# Side-chain replacements in a nanobody against a Tateyamaria substrate-binding protein

The target is the phosphate/phosphite/phosphonate ABC transporter substrate-binding protein from Tateyamaria.

Target sequence: MIAFLGMYDMPHAASAYDRLWAAIRDDLGAGPKNIDRSIDPWTAWQSLDLVLAQTCGLPYRARLFDQVNLVGTPDYGLRDCPKGYYYSYLVRRRGETRNLRDLVHGGTIAFNEPLSQSGWAAPVAYLADLGLGPVETMQTGAHLASARAVLAGHADYAAIDAITYLMWDYAEPQVFADLEAFTRTEPTPGLPFITSRTADPKPIAAAVTRAIDGLSAEDRDILMLKGLAQIPQESYRALPIPPLP

Starting nanobody, numbered sequentially along the chain: QLQLQESGPGLVKPSETLSLTCTVSGGSISKSGYLWGWIRQPPGKGLEWIGHIVSSGYTNYNPSLENRVTISVDTSKNQFSLKLSSVTAADTAVYYCARGFAAFDYFERPDYWYRGQGTLVTVSS

Computed backbone of the complex, before any changes:
Amino acid sequence: MIAFLGMYDMPHAASAYDRLWAAIRDDLGAGPKNIDRSIDPWTAWQSLDLVLAQTCGLPYRARLFDQVNLVGTPDYGLRDCPKGYYYSYLVRRRGETRNLRDLVHGGTIAFNEPLSQSGWAAPVAYLADLGLGPVETMQTGAHLASARAVLAGHADYAAIDAITYLMWDYAEPQVFADLEAFTRTEPTPGLPFITSRTADPKPIAAAVTRAIDGLSAEDRDILMLKGLAQIPQESYRALPIPPLP
Amino acid sequence: QLQLQESGPGLVKPSETLSLTCTVSGGSISKSGYLWGWIRQPPGKGLEWIGHIVSSGYTNYNPSLENRVTISVDTSKNQFSLKLSSVTAADTAVYYCARGFAAFDYFERPDYWYRGQGTLVTVSS
Repeated sequence: MIAFLGMYDMPHAASAYDRLWAAIRDDLGAGPKNIDRSIDPWTAWQSLDLVLAQTCGLPYRARLFDQVNLVGTPDYGLRDCPKGYYYSYLVRRRGETRNLRDLVHGGTIAFNEPLSQSGWAAPVAYLADLGLGPVETMQTGAHLASARAVLAGHADYAAIDAITYLMWDYAEPQVFADLEAFTRTEPTPGLPFITSRTADPKPIAAAVTRAIDGLSAEDRDILMLKGLAQIPQESYRALPIPPLP
Repeated sequence: QLQLQESGPGLVKPSETLSLTCTVSGGSISKSGYLWGWIRQPPGKGLEWIGHIVSSGYTNYNPSLENRVTISVDTSKNQFSLKLSSVTAADTAVYYCARGFAAFDYFERPDYWYRGQGTLVTVSS
């Protein structure tokens, strides 16, 4: 049996995620003792032994939607968006003077990977709504690596998952001192919890909801978790598949 | 199934360059979505992420080591390598090559990496 909660499992949050999983497992009366931190995410997401995983909205709408059951979407309480929705911050070096059009035309976007809603699909959609698109791209492998690429002058802007950004700012505020979040993308459905196609998601959703409600104040602040929203499959599926970089 | 095999000298003199190669089988280092990295464990201490390379050629290094580290890839041999310059006794450790995932936003956690068997490198006169 598999539990995979790696999407926001940062160093400062790891013990809080362990406590969250322990509460969920104890409520269900089933599941692995520990979160699997080294499993290939695609192996976890597609496994018939999956009890609970978090995935990204883009992998879900592009490939997983007919292979898994939705459990629900965790709500992180981001400002100015529906419960369970999120967005990306667009970031640049503090002191950058180019307007957005010149930044895009003359600059390089750093992105973590092609199948990232927050790092790729969201900024592509944001720019497309303005009649723009990335010209030069740099695949960095992670949001932190994209932030570092911008700081080092290897890239000029990036889209960073707002939850990741806020969790890093909470834990290590110096990381972003020389970055500027100058805008954000439109809210889209957040990273859903999923289970195996053969599992009943309803008892799992109830256990997750109770576990989130039972978090200590400290763990709630570390994880940023407010609750579990029910966002239907069609809300995920309504979003476009971005072009390859 | 993925296999990672470290190779290189087990003994390096102080001030010289530590050089290791990882041979990858059961997977391709040129595929998108994966990170190829090096992790070490000094005697009696925890795991330390050294750095990694993405399929695009972009590298990320531990800031404490970045001035001494070079990670490179040879796609024709399905290998990637570590060079750590100006070594001292503090660089004595078990060195692991490892595979990570771009889906994780925080690659500095060694427990998120699939590691090879490891190889002991001793820095000694």

All structures and binding outcomes here are computed predictions, and none has been measured.

## Design 1

Can you tell me whether G33N, Y58M and R99G improve the starting binder's predicted affinity?

Prediction: No, it drops sharply, and the starting design stays.

In CDR2, Y58 rests against target M138, T140 and A149, while the binder's G33 and R99 only graze the target. The variant has no reliable bound structure. Losing the broad aromatic ring may matter, but the three replacements cannot be separated.

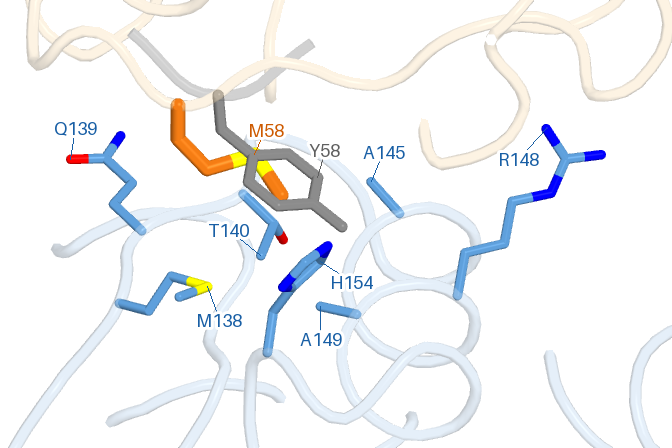
Y58M near target M138, T140 and A149, with the old side chain gray, the new one orange and target residues blue. Only one of the repeated predictions is pictured each time, with dashes for its possible hydrogen bonds; only those that persist from model to model count as bonds in the text.

## Design 2

Is it correct that E108W is expected to outperform the best design so far?

Prediction: Correct; it binds better in the model, and E108W is carried forward.

In CDR3, E108 forms a salt bridge with target R148. Tryptophan gives that up to lie against target P11, L144 and W168. Burying this nonpolar patch probably more than repays the lost charge pair in this setting.

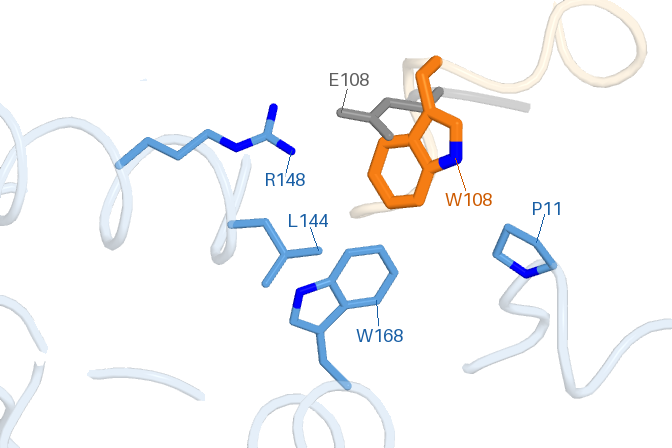
E108W among target P11, L144, R148 and W168.

## Design 3

Is the Y34R, F104L, R109S variant predicted to bind worse than the best design so far?

Prediction: Yes, far worse.

Beforehand, binder Y34 hydrogen-bonds to target D40, binder F104 covers target F4, G6 and P41, and binder R109 meets target P11. Afterwards the nanobody cannot be placed with confidence, so we cannot tell which change costs most.

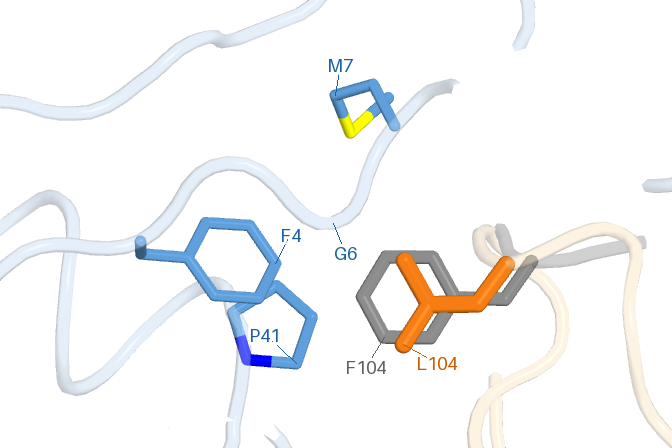
F104L beside target F4, G6, M7 and P41.

## Design 4

Would you say that S55Q, N60D and F104G improve predicted affinity?

Prediction: Yes, it improves, and all three join W108 in the best design so far.

In CDR2, Q55 hydrogen-bonds to target Q139, where serine had no steady contact. Binder D60 replaces a scarcely engaged asparagine, touching target A145 and forming a salt bridge with R148. In CDR3, glycine surrenders the ring's packing on target F4, G6 and P41, but binder Y106 reaches F4 instead.

Binder R109 also gains a salt bridge to target D9, though near the like-charged R37, while binder D105 loses its hydrogen bonds to the target backbone. The new polar pairs plausibly outweigh the losses, but no replacement is tested alone.

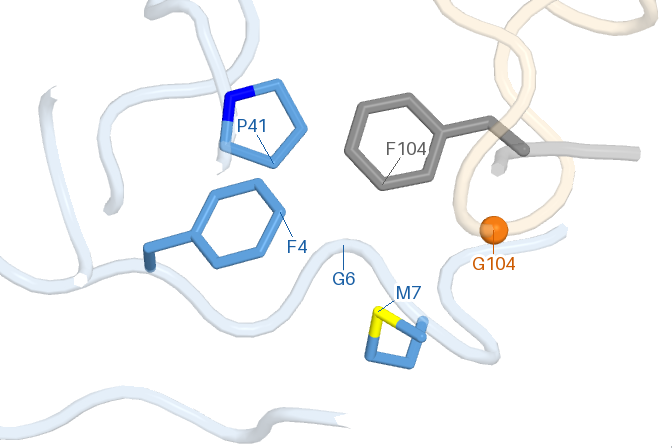
F104G beside target F4, G6, M7 and P41.

## Design 5

Is it correct that W108L beats the best design so far in modelled binding?

Prediction: Incorrect; the two are about level, and W108 stays.

Leucine keeps the contact with target L144 but not those with P11 and W168. Elsewhere, binder D105 gains target H143, and binder R109 loses its salt bridge. A smaller nonpolar side chain seems to serve about as well here.

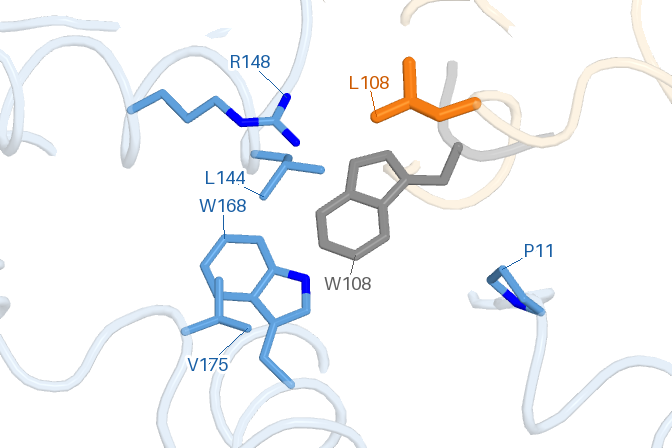
W108L near target P11, L144 and W168.

## Design 6

Do F101I, D105Y and Y112W make predicted binding worse?

Prediction: Yes, it is worse, and none is kept.

All three lie in CDR3. Binder F101 spans target I39, D40 and P41, whereas isoleucine reaches only P41. Binder position 105 stays marginal, and W112 exchanges a hydrogen bond to target R37 for wider packing across D9, A14 and R37. Binder R109 also loses its salt bridge, so the added bulk may not make up for the lost polar pairs.

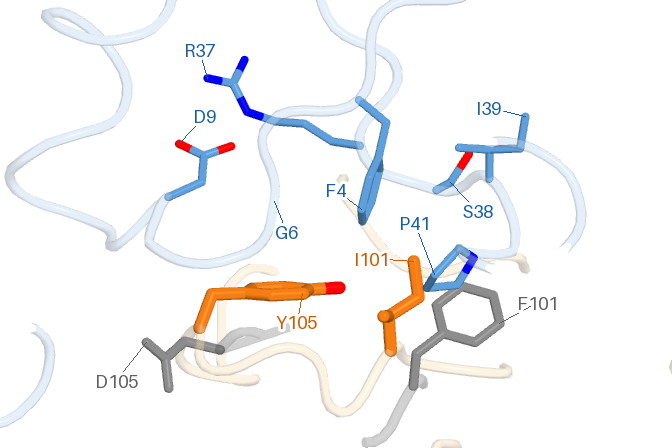
D105Y and F101I with target G6, D9, I39 and P41.

## Design 7

Could you tell me whether F101M, G104K and R109H raise predicted affinity?

Prediction: No, it falls far below that of the best design so far.

Methionine keeps target D40 and P41 but loses I39. Lysine, where glycine hardly touched, reaches target F4 and hydrogen-bonds to the backbone of R37. Histidine retains target P11 without the salt bridge to D9. Placing lysine's positive charge near target R37 may be costly, though these contacts do not clearly explain so large a fall.

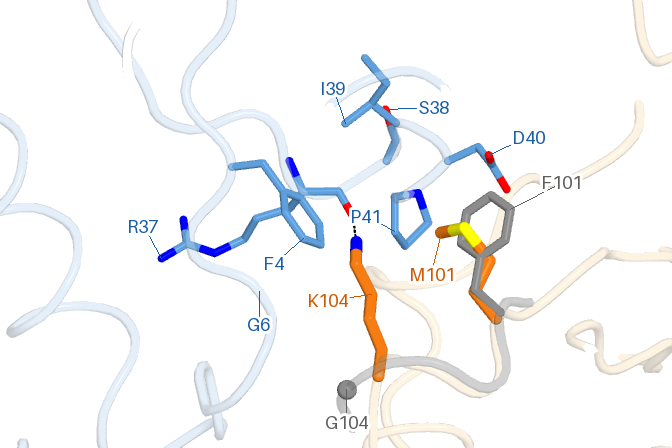
F101M and G104K with target F4, R37, D40 and P41.

## Design 8

Is it fair to expect Y34F, Y58R and D105W to outperform the best design so far?

Prediction: No; the variant underperforms by a wide margin.

Phenylalanine lacks the hydroxyl that binder Y34 offers target D40. Arginine replaces the tyrosine that covers target M138, T140 and A149 and hydrogen-bonds to H154, and tryptophan greatly enlarges the lightly engaged binder D105. Any of these could hurt, and no dependable complex emerges to distinguish them.

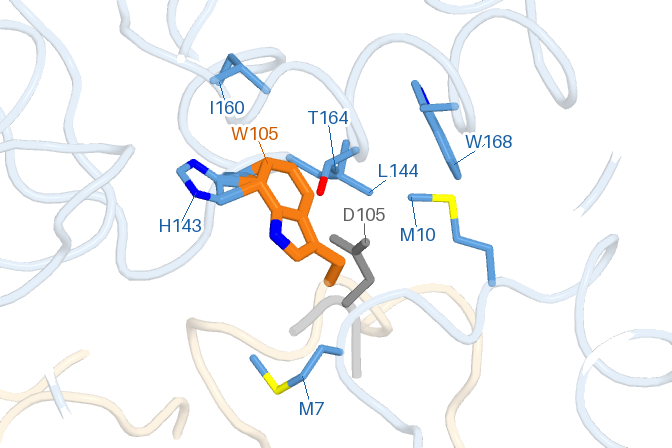
D105W near target M7, M10, T164 and W168.

## Design 9

Is the V54L, Y58R, F107P variant a weaker predicted binder than the best design so far?

Prediction: Yes, it is weaker.

Leucine packs more fully than valine against target Q139 and T140, but arginine keeps only target M138 of the tyrosine's partners. The nanobody shifts: its F107 lay on target A142 and L144, whereas proline meets G6, M7 and D9. Binder S32 and Q55 lose their hydrogen bonds to target Q139. Proline's constrained backbone may be reshaping CDR3.

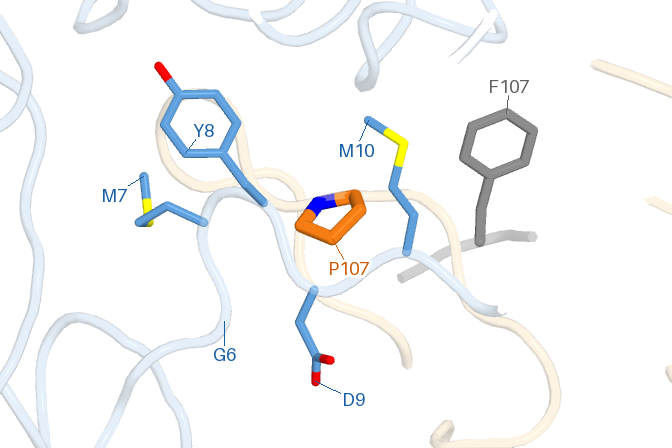
F107P near target G6, M7 and D9, with the old binder laid onto the new pose.

## Design 10

Do you think Y34M, S56Y and A102V improve computed affinity?

Prediction: No, it drops steeply, and none is retained.

Methionine cannot reproduce the hydrogen bond from binder Y34 to target D40. Binder S56 only brushes target Q139, and binder A102 sits against target E113 and G141. Enlarging these two could crowd the interface, but without a trustworthy pose that remains a guess.

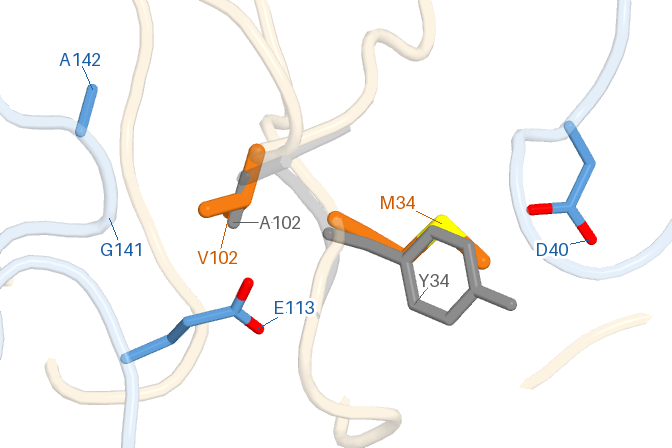
A102V and Y34M with target D40, E113 and G141.

## Design 11

Is it correct that D60E, F101M and A102L surpass the best design so far in predicted binding?

Prediction: Incorrect; they fall far short.

Glutamate keeps the charge that pairs with target R148 but lengthens its reach, and methionine removes the ring lying on target I39, D40 and P41. No convincing bound arrangement results. As in Design 10, a larger residue at binder position 102 may lack room against target E113 and G141.

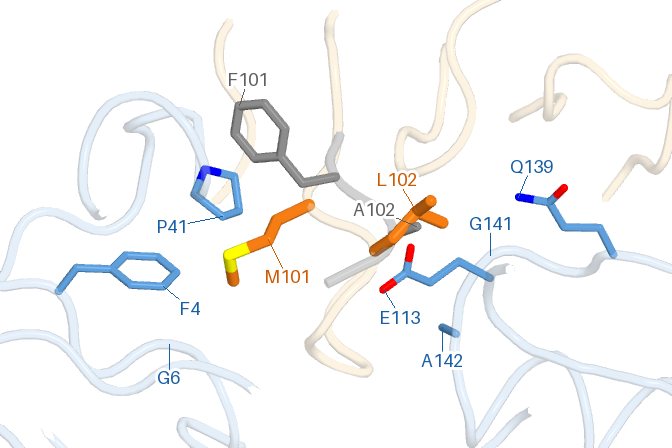
F101M and A102L with target P41, E113 and G141.

## Design 12

Should we expect weaker binding from L35Q, Y58W and G104W?

Prediction: Yes, much weaker, so they are set aside.

Glutamine puts a polar group where binder L35 touches target G141. One tryptophan replaces the tyrosine bonded to target H154, and the other a glycine close to target G6 and M7. The new contacts are uncertain, although two large rings may be hard to accommodate.

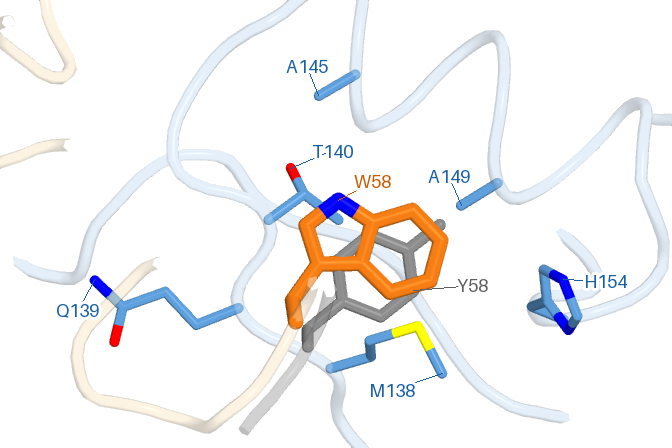
Y58W near target M138, T140, A149 and H154.

## Design 13

Can you say whether V54M, Y106V and R109L improve modelled affinity?

Prediction: No, it drops, and the best design so far stands.

Methionine settles against target Q139, T140 and G141, which binder V54 only skimmed. Binder V106 meets target G6 in place of F4 and P41. Leucine lies along target D9, P11 and A14 but cannot form arginine's salt bridge. Binder S32 and Q55 also lose their hydrogen bonds to target Q139, suggesting that the added packing does not repay the losses.

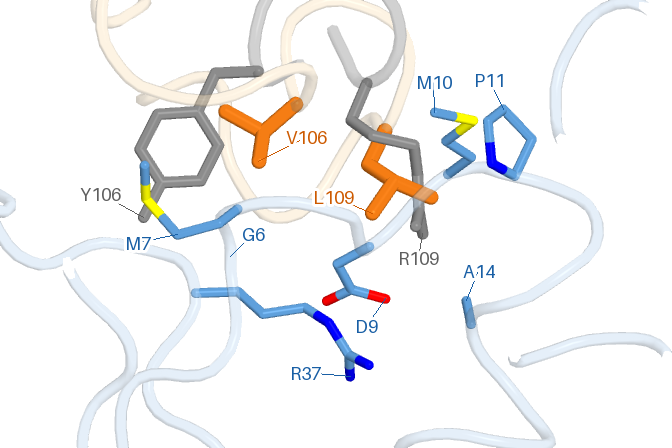
R109L and Y106V with target G6, D9, P11 and A14.

## Design 14

Is it correct that F101H, W108E and R109K are predicted to outperform the best design so far?

Prediction: Correct, by a large margin, and all three are carried forward.

Histidine keeps a flat ring at binder position 101, now against target F4 and P41 rather than I39, D40 and P41. Glutamate leaves tryptophan's nonpolar patch and restores the salt bridge to target R148. Lysine keeps target P11, losing both arginine's pairing with D9 and its closeness to the positive R37. Binder Y34 and R99 now press on target D40, and R99 hydrogen-bonds to the backbone of target S38.

Reduced repulsion and a better fit around target D40 may both help. Since tryptophan beat glutamate in Design 2, the reversal may depend on its new surroundings or be carried by the other replacements.

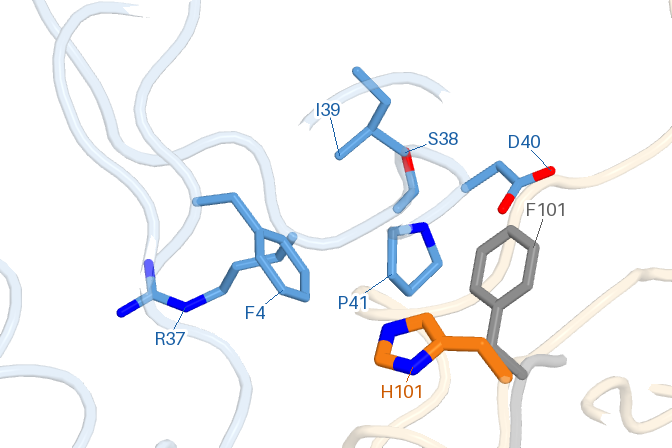
F101H near target F4, I39, D40 and P41.

## Design 15

Is G33H worse in predicted binding than the best design so far?

Prediction: Yes, far worse.

This CDR1 glycine lightly touches target E113 and Q139. Histidine reaches target W42, but binder S32 and S56 lose their hydrogen bonds to target Q139, and binder Y58 leaves target A149. This lone replacement accounts for the decline, probably because a side chain here disturbs the neighbouring contacts.

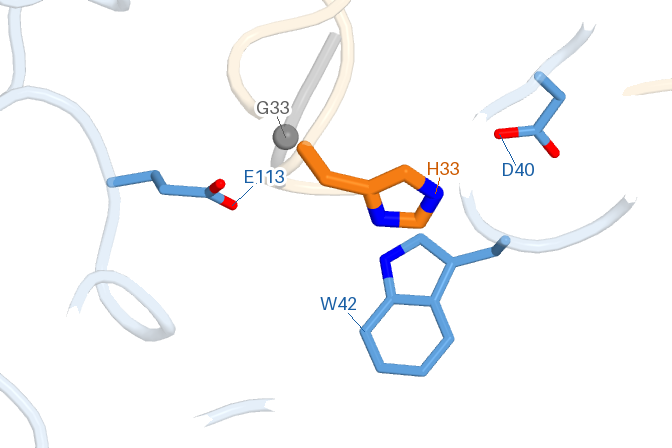
G33H among target D40, W42 and E113.

## Design 16

Would you expect K31G, A103G and F107P to improve affinity?

Prediction: No, computed affinity falls sharply, and none is adopted.

Binder K31 has no steady partner, but A103 rests on target M7 and P41, and binder F107 covers target A142, L144 and A145. The variant finds no reliable placement. Glycine and proline plausibly remove nonpolar packing while altering the shape of CDR3.

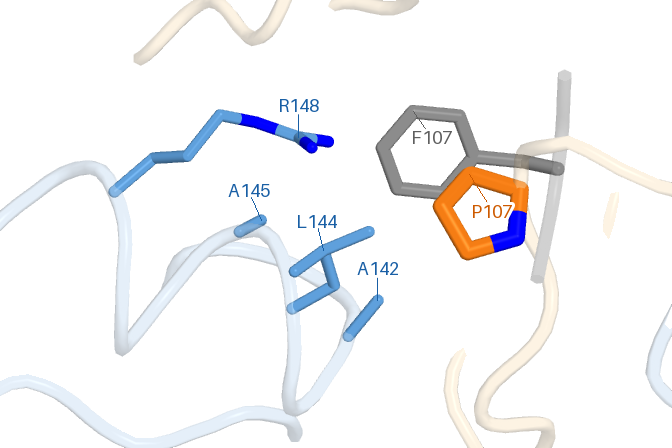
F107P near target A142, L144, A145 and R148.

## Design 17

Is it correct that Y34H, R99S and D105F outdo the best design so far in modelled binding?

Prediction: Incorrect; they do far worse and are not kept.

All three original residues make hydrogen bonds: binder Y34 to target D40, binder R99 to the backbone of target S38, and binder D105 to target T164 and the H143 backbone. Disturbing them together may explain why no credible complex is predicted.

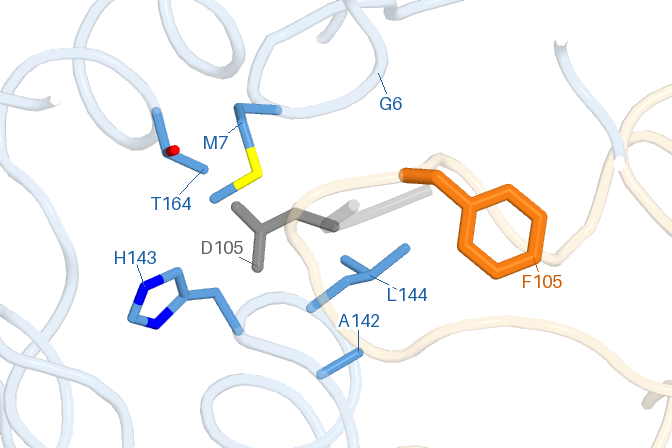
D105F near target H143, L144 and T164.

## What the predictions favor

The best overall is Design 14, predicted to bind far better than the start. It carries S55Q, N60D, F101H, F104G and R109K, with position 108 back at glutamate.

Final sequence: QLQLQESGPGLVKPSETLSLTCTVSGGSISKSGYLWGWIRQPPGKGLEWIGHIVQSGYTDYNPSLENRVTISVDTSKNQFSLKLSSVTAADTAVYYCARGHAAGDYFEKPDYWYRGQGTLVTVSS

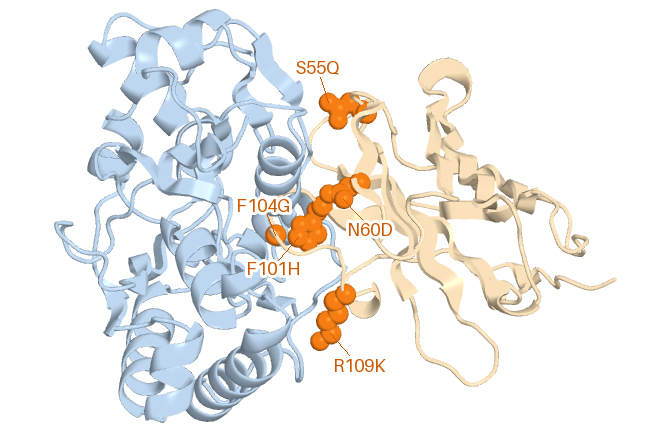
The final complex, with the target pale blue, the binder pale orange and side chains that differ from the start as orange spheres.

In CDR1 and CDR2, the predictions favor hydrogen-bonding side chains: binder S32, Q55 and S56 around target Q139, and binder Y34 at target D40. Tyrosine at binder position 58 covers target M138, T140 and A149. Acids at binder positions 60 and 108 pair with target R148, although 108 can also use a nonpolar side chain against target L144.

In CDR3, they favor a flat ring at 101 against target P41, small residues at 102 to 104, and aromatics at 106 and 107 around target L144. Binder R99 and D105 supply hydrogen bonds, binder K109 rests on target P11, and binder Y112 lies against target D9 and R37.

The clearest thing to avoid is a bulky replacement for binder G33. The predictions also disfavor replacing the binder's Y34 or Y58, enlarging A102, and placing an aromatic at 105 or proline at 107. Those changes always come with other replacements, so their individual costs are less certain.